# Reworking the interface of a TsaE minibinder

The target is TsaE from Thiomicrorhabdus, the type 1 ATPase subunit of the tRNA (adenosine(37)-N6)-threonylcarbamoyltransferase complex.

Target sequence: MFQLCTEIELLDESESIDFAGFIAGLVDEMNGFEKGMIFYLYGDLGAGKSFFSRAFVQYYIPGQKVKSPTYTIVESYNFSTNTIHHLDLYRLCDPEELEYLAVRDLLKENFVALIEWPQKGAPILPPADVEFEFVYAPQGRIVKIKSISEKGKSLVEKIMLKTQ

Starting minibinder sequence: SEKERLLRELEWLKDYYEELKAAIYDYDEPVPVELDEEETDPQLRELYRRIEELAREIERKYGGDALEIVRR

The two are predicted to dock like this:
């Protein structure tokens, strides 16, 4: 399987918010919710994972208050027939806690999952479709985007066509 | 300029700190909050450390009171 990789510079907060809307728009174009799509969000504290997650949700649900699910582990946002599952695994002590939350039952159809700190959930988490890694840069951030699945490859192809 | 870049980064981190604190303590709205050096939450403590470090770098290089400003 051929894996696609690209990078985008995010020079300030506004560009980070615009990036989330850009990704959401592409997910819409490919009907990405229907069979589900899983995004792993990597990055250190303050790198942009939570900004991306909030802006992504607010693209579909304008004005929705989005709080990091630091203690609840999962917060779900429903709109139309679709759901966004926002996971923050930073405080996860044991990946087996995800089985108690029945994470696999959440990830059936008509969803996008945004998973922060996904390494904390290995090996229980299902694999990503796309990995986003937010990295501090001398100016702002760089987001590194890597396709993992065939659905992920389709999304990254669209990203590359619109940014290159 | 480098000063403007560092100030934008400081603002970005402070905005994140305020939003994270509101999420952790379930505030209805993000409000300006002071950086709390006695904070016990590990994410907020680490973010405080980074904000303080950056503010001191700005003061060291360019003078001024960046640390006092972000602590408001």

None of these binders was made or assayed, so every structure and binding effect described here is a computed prediction.

## The binder's two contact helices

The first candidate made the replacement L47->V in helix 2 of the starting binder. In its presence, predicted binding to the target appeared enhanced. The leucine had held no lasting contact with the target, while the valine just grazed target L45. A shorter, branched side chain may have fitted more comfortably beside that loop leucine, although so light a touch is a thin explanation. This candidate became the running best.

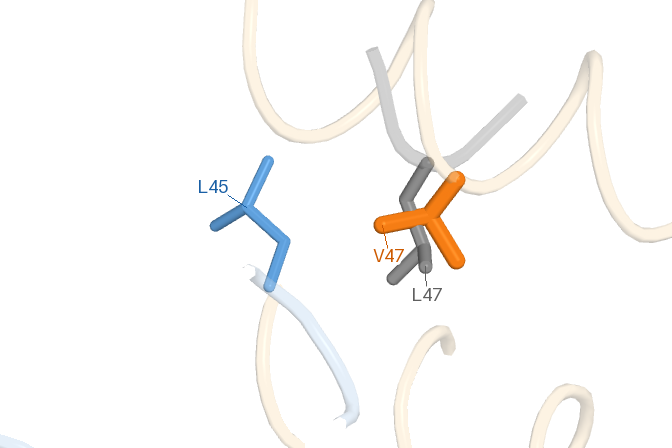
Binder L47->V beside target L45, with the old side chain in gray, the new one in orange and the target in blue. Only one of the repeated predictions is pictured each time, with dashes for its possible hydrogen bonds; the discussion ignores those that don't recur across predictions.

Next came W12->F in helix 1, and its predicted binding outlook was strongly negative. The tryptophan had spread across target D12, E13, S16, F51 and R141, whereas the phenylalanine variant could not be placed reliably on the target. Phenylalanine is also aromatic but offers less surface, so one reading is that the binder, with the rest of its sequence as it then stood, depended on the broader ring.

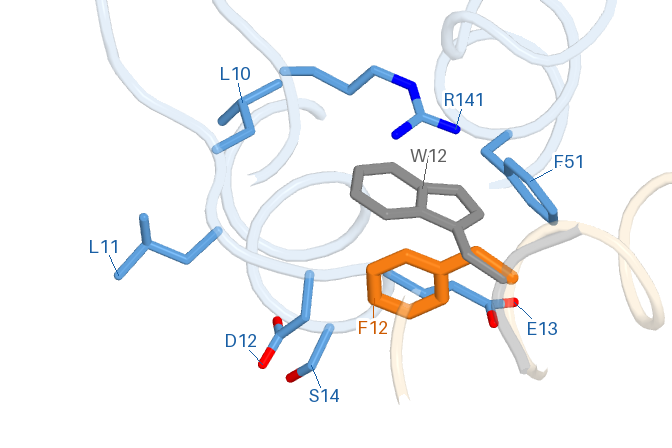
Binder W12->F, overlaid on the earlier pose, among target residues including D12, E13, F51 and R141.

The I24->M variant, altered at the end of helix 1, was one to drop, as it was predicted to bind worse. Methionine lay against target Y71 just as isoleucine had, and the differences showed up elsewhere. Binder A23 gained contact with target S68, but binder W12 lost target S16, and binder Q43 lost its hydrogen bond to target R91. The longer, more flexible side chain may have shifted how the whole binder sat.

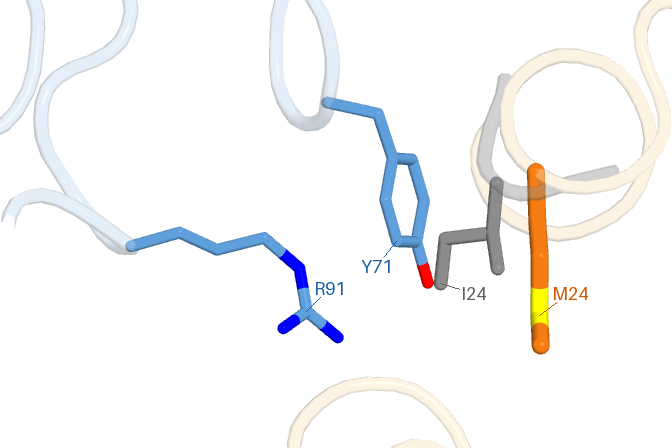
Binder I24->M with target Y71 and R91.

As a variant of the running best, the helix 1 combination of R8->K, E9->M and I24->V was a far weaker binder in the prediction. Beforehand, binder R8 had only brushed target L11 and D12, binder E9 had formed a salt bridge with target R141, and binder I24 had rested on target Y71. No dependable arrangement emerged afterward. Methionine cannot keep a salt bridge, which makes that replacement a reasonable suspect, but its effect could not be separated from the others.

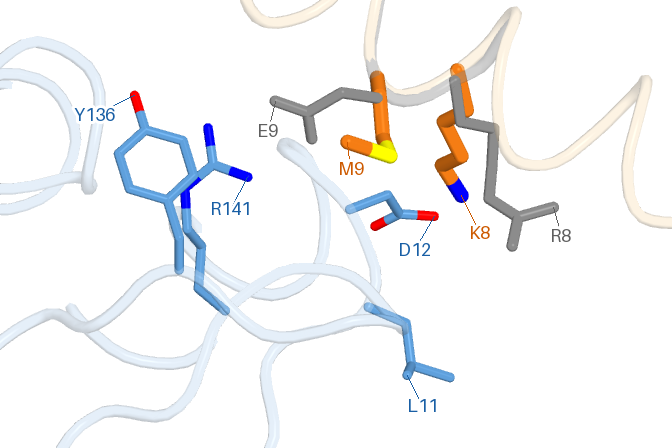
Binder E9->M and R8->K, overlaid on the earlier pose, near target L11, D12, Y136 and R141.

Another candidate combined W12->F in helix 1, D26->G in the following loop and R50->K in helix 2. With these present, modelled binding appeared enhanced. Binder F12 covered a smaller patch than the tryptophan had, keeping target E13 and F51. Glycine gave up the aspartate's salt bridge with target K67. Lysine preserved the arginine's salt bridge with target D44, but traded hydrogen bonds to target Y136 and the target L45 backbone for packing against L45.

Elsewhere, binder A23 settled onto target S68, binder I24 met target R91, and binder Q43 gained a hydrogen bond to target T70, while binder D15 stopped packing against target E13. Since W12->F alone had fared so badly, its effect evidently depended on its company. The loop replacement, the helix 2 replacement or both may have let the binder settle differently, but no single change could be credited. All three joined V47 in the running best.

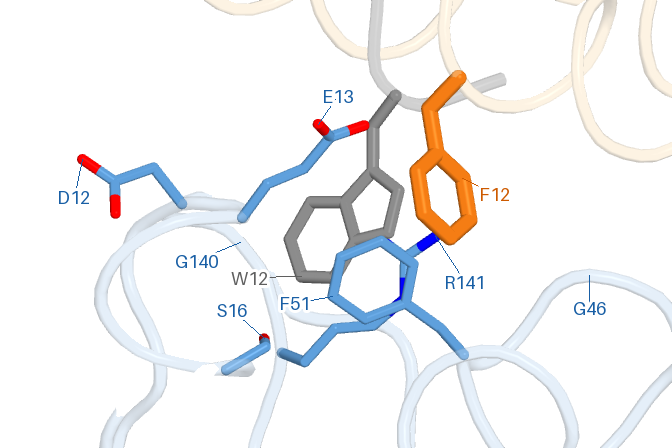
Binder W12->F among target residues including E13, S16, F51 and R141.

## The two ends of helix 1

For R5->E, near the start of helix 1, the computed binding outlook was strongly negative. The arginine had hydrogen-bonded to the backbone of target P138 and lain along target Q139, and with glutamate there was no trustworthy bound structure. Glutamate is shorter, opposite in charge and unable to donate a hydrogen bond to a backbone carbonyl, so it plausibly left this end of the helix unanchored.

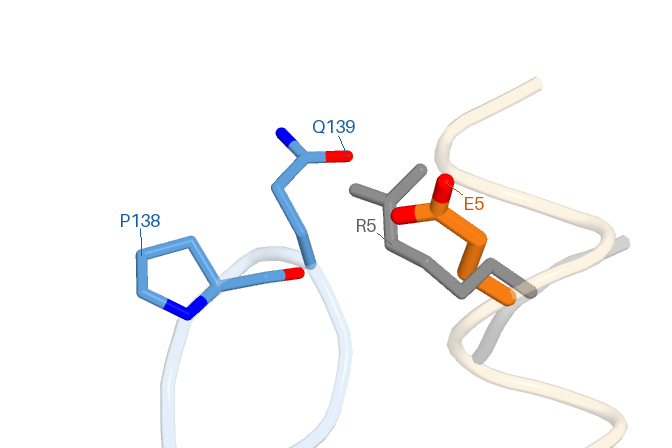
Binder R5->E, overlaid on the earlier pose, beside target P138 and Q139.

The A23->G variant, at the other end of that helix, was a clear drop, with far worse predicted binding. The alanine methyl had sat against target S68, while glycine only skimmed target K67, S68 and Y71. New contacts from binder Y16, E29 and P30 to target S50, K65 and V66, respectively, did not compensate. Removing the methyl probably cost a snug fit, and glycine also tends to loosen a helix.

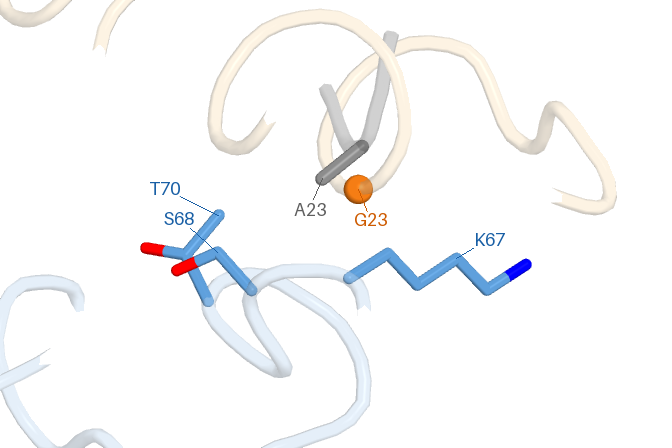
Binder A23->G near target K67, S68 and T70.

As a variant of the running best, R5->L was predicted to be a much weaker binder. The arginine's contacts with target P138 and Q139 again gave way to a complex too uncertain to interpret. Leucine brings no negative charge, so the earlier glutamate result was probably more than a matter of adding an acid. What both replacements lacked was arginine's reach, positive charge and ability to donate hydrogen bonds.

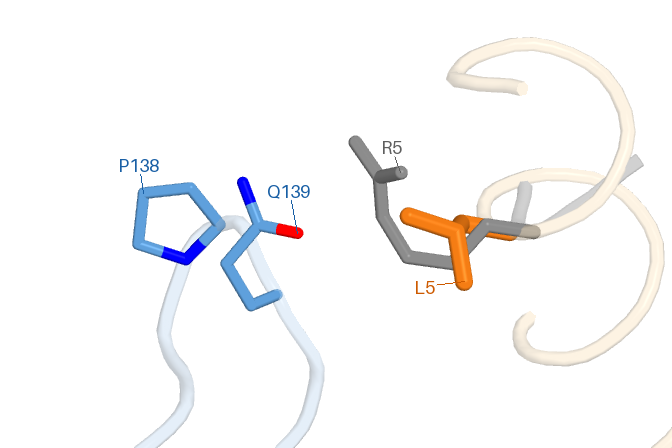
Binder R5->L, overlaid on the earlier pose, with target P138 and Q139.

## Around target T70 and R91

In the presence of Q43->V, in helix 2, predicted binding appeared greatly diminished. The glutamine had packed against target L45 and Y90 while hydrogen-bonding to target T70 and R91. Valine still touched T70, Y90 and R91, but made no hydrogen bonds to them. Binder I24 also lost target R91, and binder E46 moved away from the like charge of target D44. The site seemed to need a polar partner, which nonpolar contact could not replace.

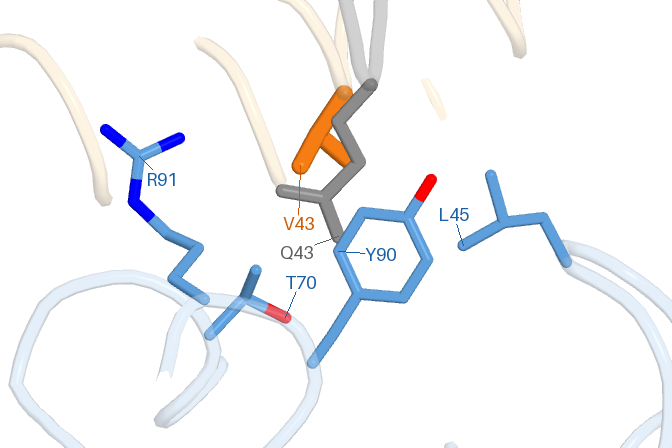
Binder Q43->V among target L45, T70, Y90 and R91.

The modelled binding outlook for I24->W was strongly negative. In the running best, this helix 1 isoleucine leaned on target R91, whereas the tryptophan lay against target Y71. Binder R5 and F12 gained packing with target P138 and G48, respectively, and binder E19 gained a hydrogen bond to target S50, but binder A23 came off target S68. The bulky ring probably displaced the helix, a reminder that new contacts need not add up to a better fit.

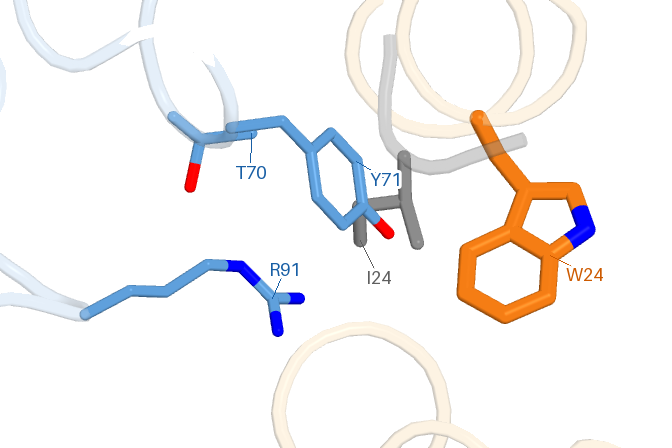
Binder I24->W near target T70, Y71 and R91.

The variant carrying A23->G and I24->L in helix 1 with K50->Q in helix 2 was another drop, expected to bind far worse. The original residues had respectively engaged target S68, target R91, and target D44 and L45, and the variant found no convincing placement. A23->G had already been damaging alone and might have been sufficient here. Glutamine also lacks the charge for the D44 salt bridge, though that cost was not isolated.

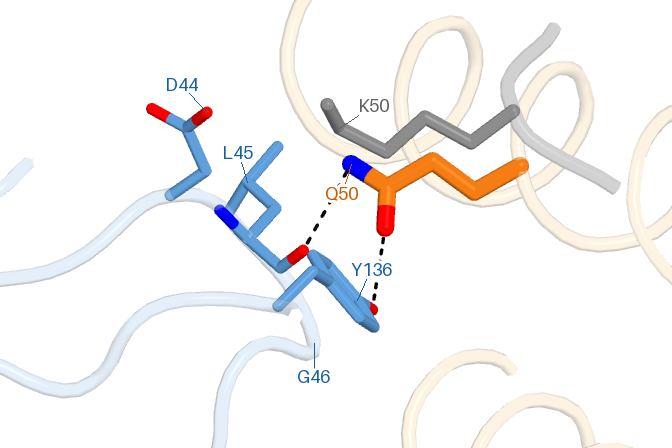
Binder K50->Q with target D44, L45, G46 and Y136.

## Around target E13 and R141

As a variant of the running best, F12->R in helix 1 was a weaker binder by prediction. Phenylalanine had contacted target E13 and F51. Arginine stayed against E13 and even formed a salt bridge with it, but lost F51 and brought its positive charge close to target R141. The lost aromatic packing and the likely repulsion seem to have outweighed the new charge pair.

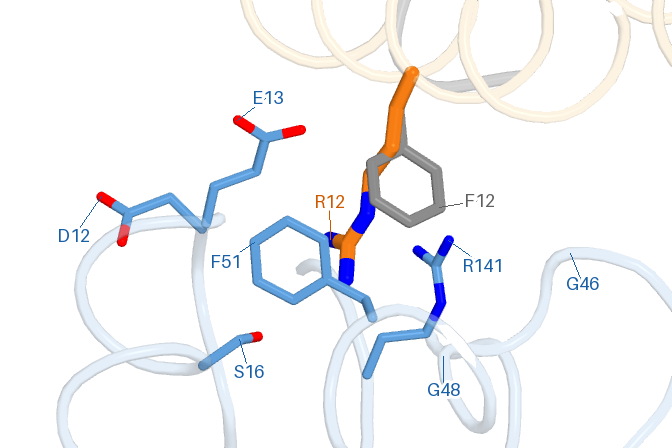
Binder F12->R among target residues including E13, F51 and R141.

With E9->Q in helix 1 and Q43->M and E46->K in helix 2, computed binding appeared sharply diminished. Binder E9 had paired with target R141, binder Q43 had hydrogen-bonded to target T70 and R91, and binder E46 had rested on target L45 near target D44. The variant gave no reliable complex to inspect. A lysine near D44 looks attractive on charge alone, but any benefit could have been masked by removing the E9 charge and the Q43 amide.

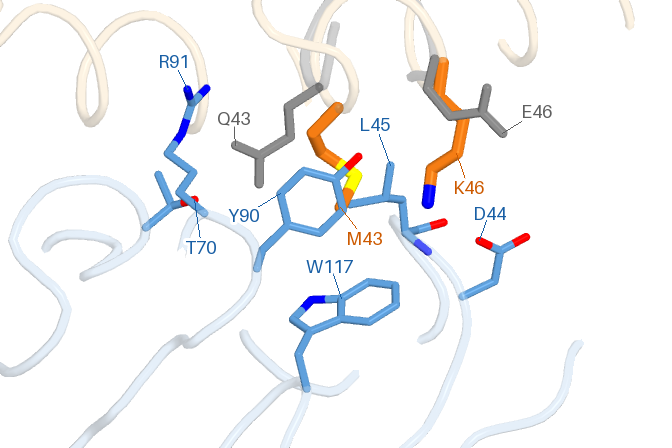
Binder Q43->M and E46->K, overlaid on the earlier pose, with target residues including D44, L45, T70, Y90 and R91.

For D15->N in helix 1, the predicted binding outlook was positive. The aspartate had sat close to target E13, negative beside negative, while the asparagine had no persistent target contact. Because the two side chains are nearly the same size, the simplest inference is that removing the charge relieved a repulsion. N15 was carried forward in the running best.

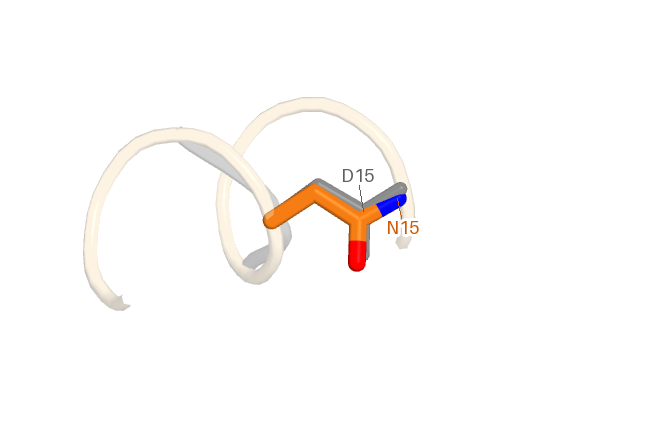
Binder D15->N, with no target residue close enough to be drawn.

## The target's L45 loop and the binder surface around it

The variant with F12->A and Y16->F in helix 1 and D41->Y in the loop was one to drop, with far worse modelled binding. Binder F12 had covered target E13 and F51, binder Y16 had lain over target L45 and G46, and binder D41 had formed a salt bridge with target R91. Afterward, the binder's position was unresolved. An aromatic ring, a hydroxyl and a charge went at once, so the blame could not be assigned.

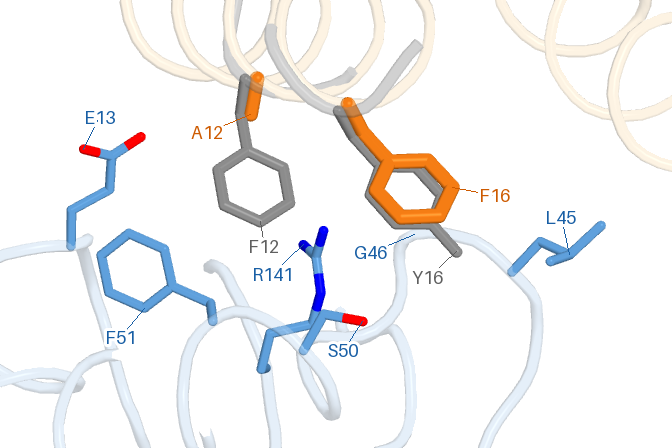
Binder Y16->F and F12->A, overlaid on the earlier pose, near target residues including E13, L45, G46 and F51.

As a variant of the running best, E53->R was predicted to be about equally effective. Neither side chain kept up a contact with the target from this position farther along helix 2, which probably explains why even a charge reversal made little difference. The replacement was not kept.

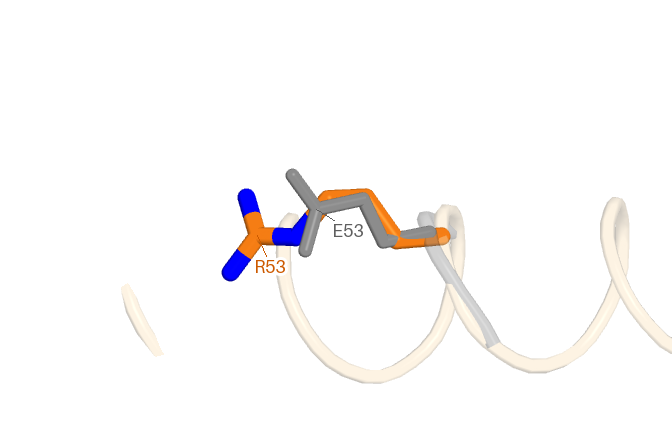
Binder E53->R, with no target residue near enough to show.

In the presence of E9->K, Y16->M and I24->L, all in helix 1, predicted binding appeared greatly diminished. The old side chains had supplied the salt bridge to target R141, the cover over target L45 and G46, and the packing against target R91. The new contacts could not be read with any confidence. A lysine facing R141 would be expected to repel it, but the lost ring and the altered branching may also have contributed.

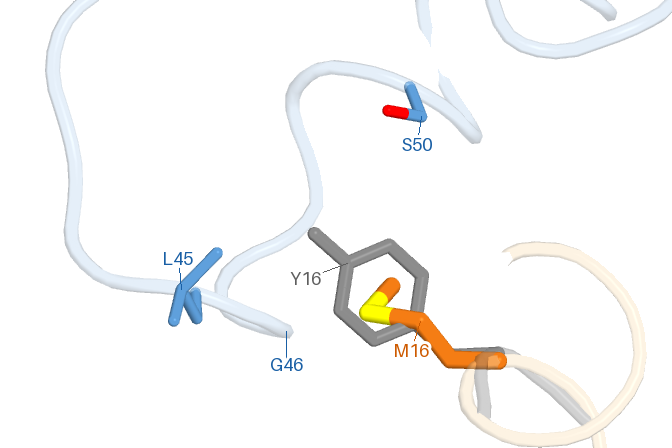
Binder Y16->M, overlaid on the earlier pose, beside target L45, G46 and S50.

## The interface as a whole

The best design overall carried W12->F, D15->N, D26->G, L47->V and R50->K. It was predicted to bind far better than the starting design, and its interface was modelled with confidence.

Final minibinder sequence: SEKERLLRELEFLKNYYEELKAAIYGYDEPVPVELDEEETDPQLREVYRKIEELAREIERKYGGDALEIVRR

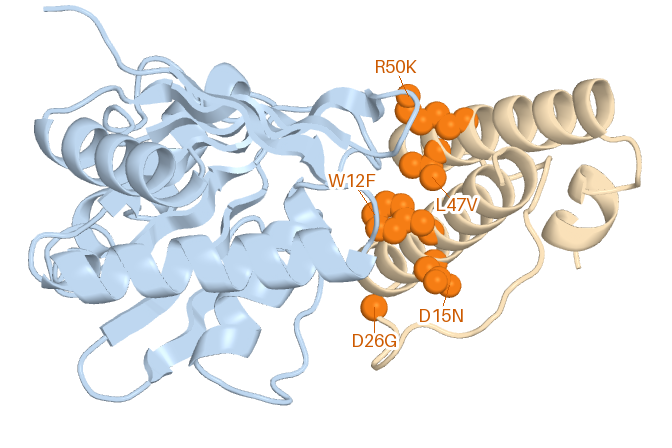
The whole final complex, with the target in pale blue, the binder in pale orange and the side chains that differ from the start as orange spheres.

Along helix 1, the predictions favored a long, positive hydrogen-bond donor at binder position 5, where arginine reached target P138 and Q139. Position 12 suited an aromatic ring against target E13 and F51, although phenylalanine succeeded only alongside D26->G and R50->K. Position 15 did better neutral than acidic, position 23 needed its alanine methyl against target S68, and isoleucine at position 24 outperformed methionine and tryptophan. In helix 2, the predictions favored a glutamine amide at position 43 for target T70 and R91, and a compact valine at position 47 beside target L45.

Complementary charges ran through the final model: binder E9 with target R141, binder E19 with target R54, binder E29 with target K65, binder D41 with target R91, and binder K50 with target D44. Binder Y16 and E46 rested on target L45, and binder L20 on target T70. None of these positions was changed alone, so their individual importance remained less certain.

The changes to avoid, going by the predictions, were an acid or a leucine at binder position 5, an arginine at 12, glycine at 23, extra length or bulk at 24, and a nonpolar side chain at 43. The favored binder combined close-fitting packing with intact hydrogen bonds and charge pairs, and kept position 15 uncharged beside target E13.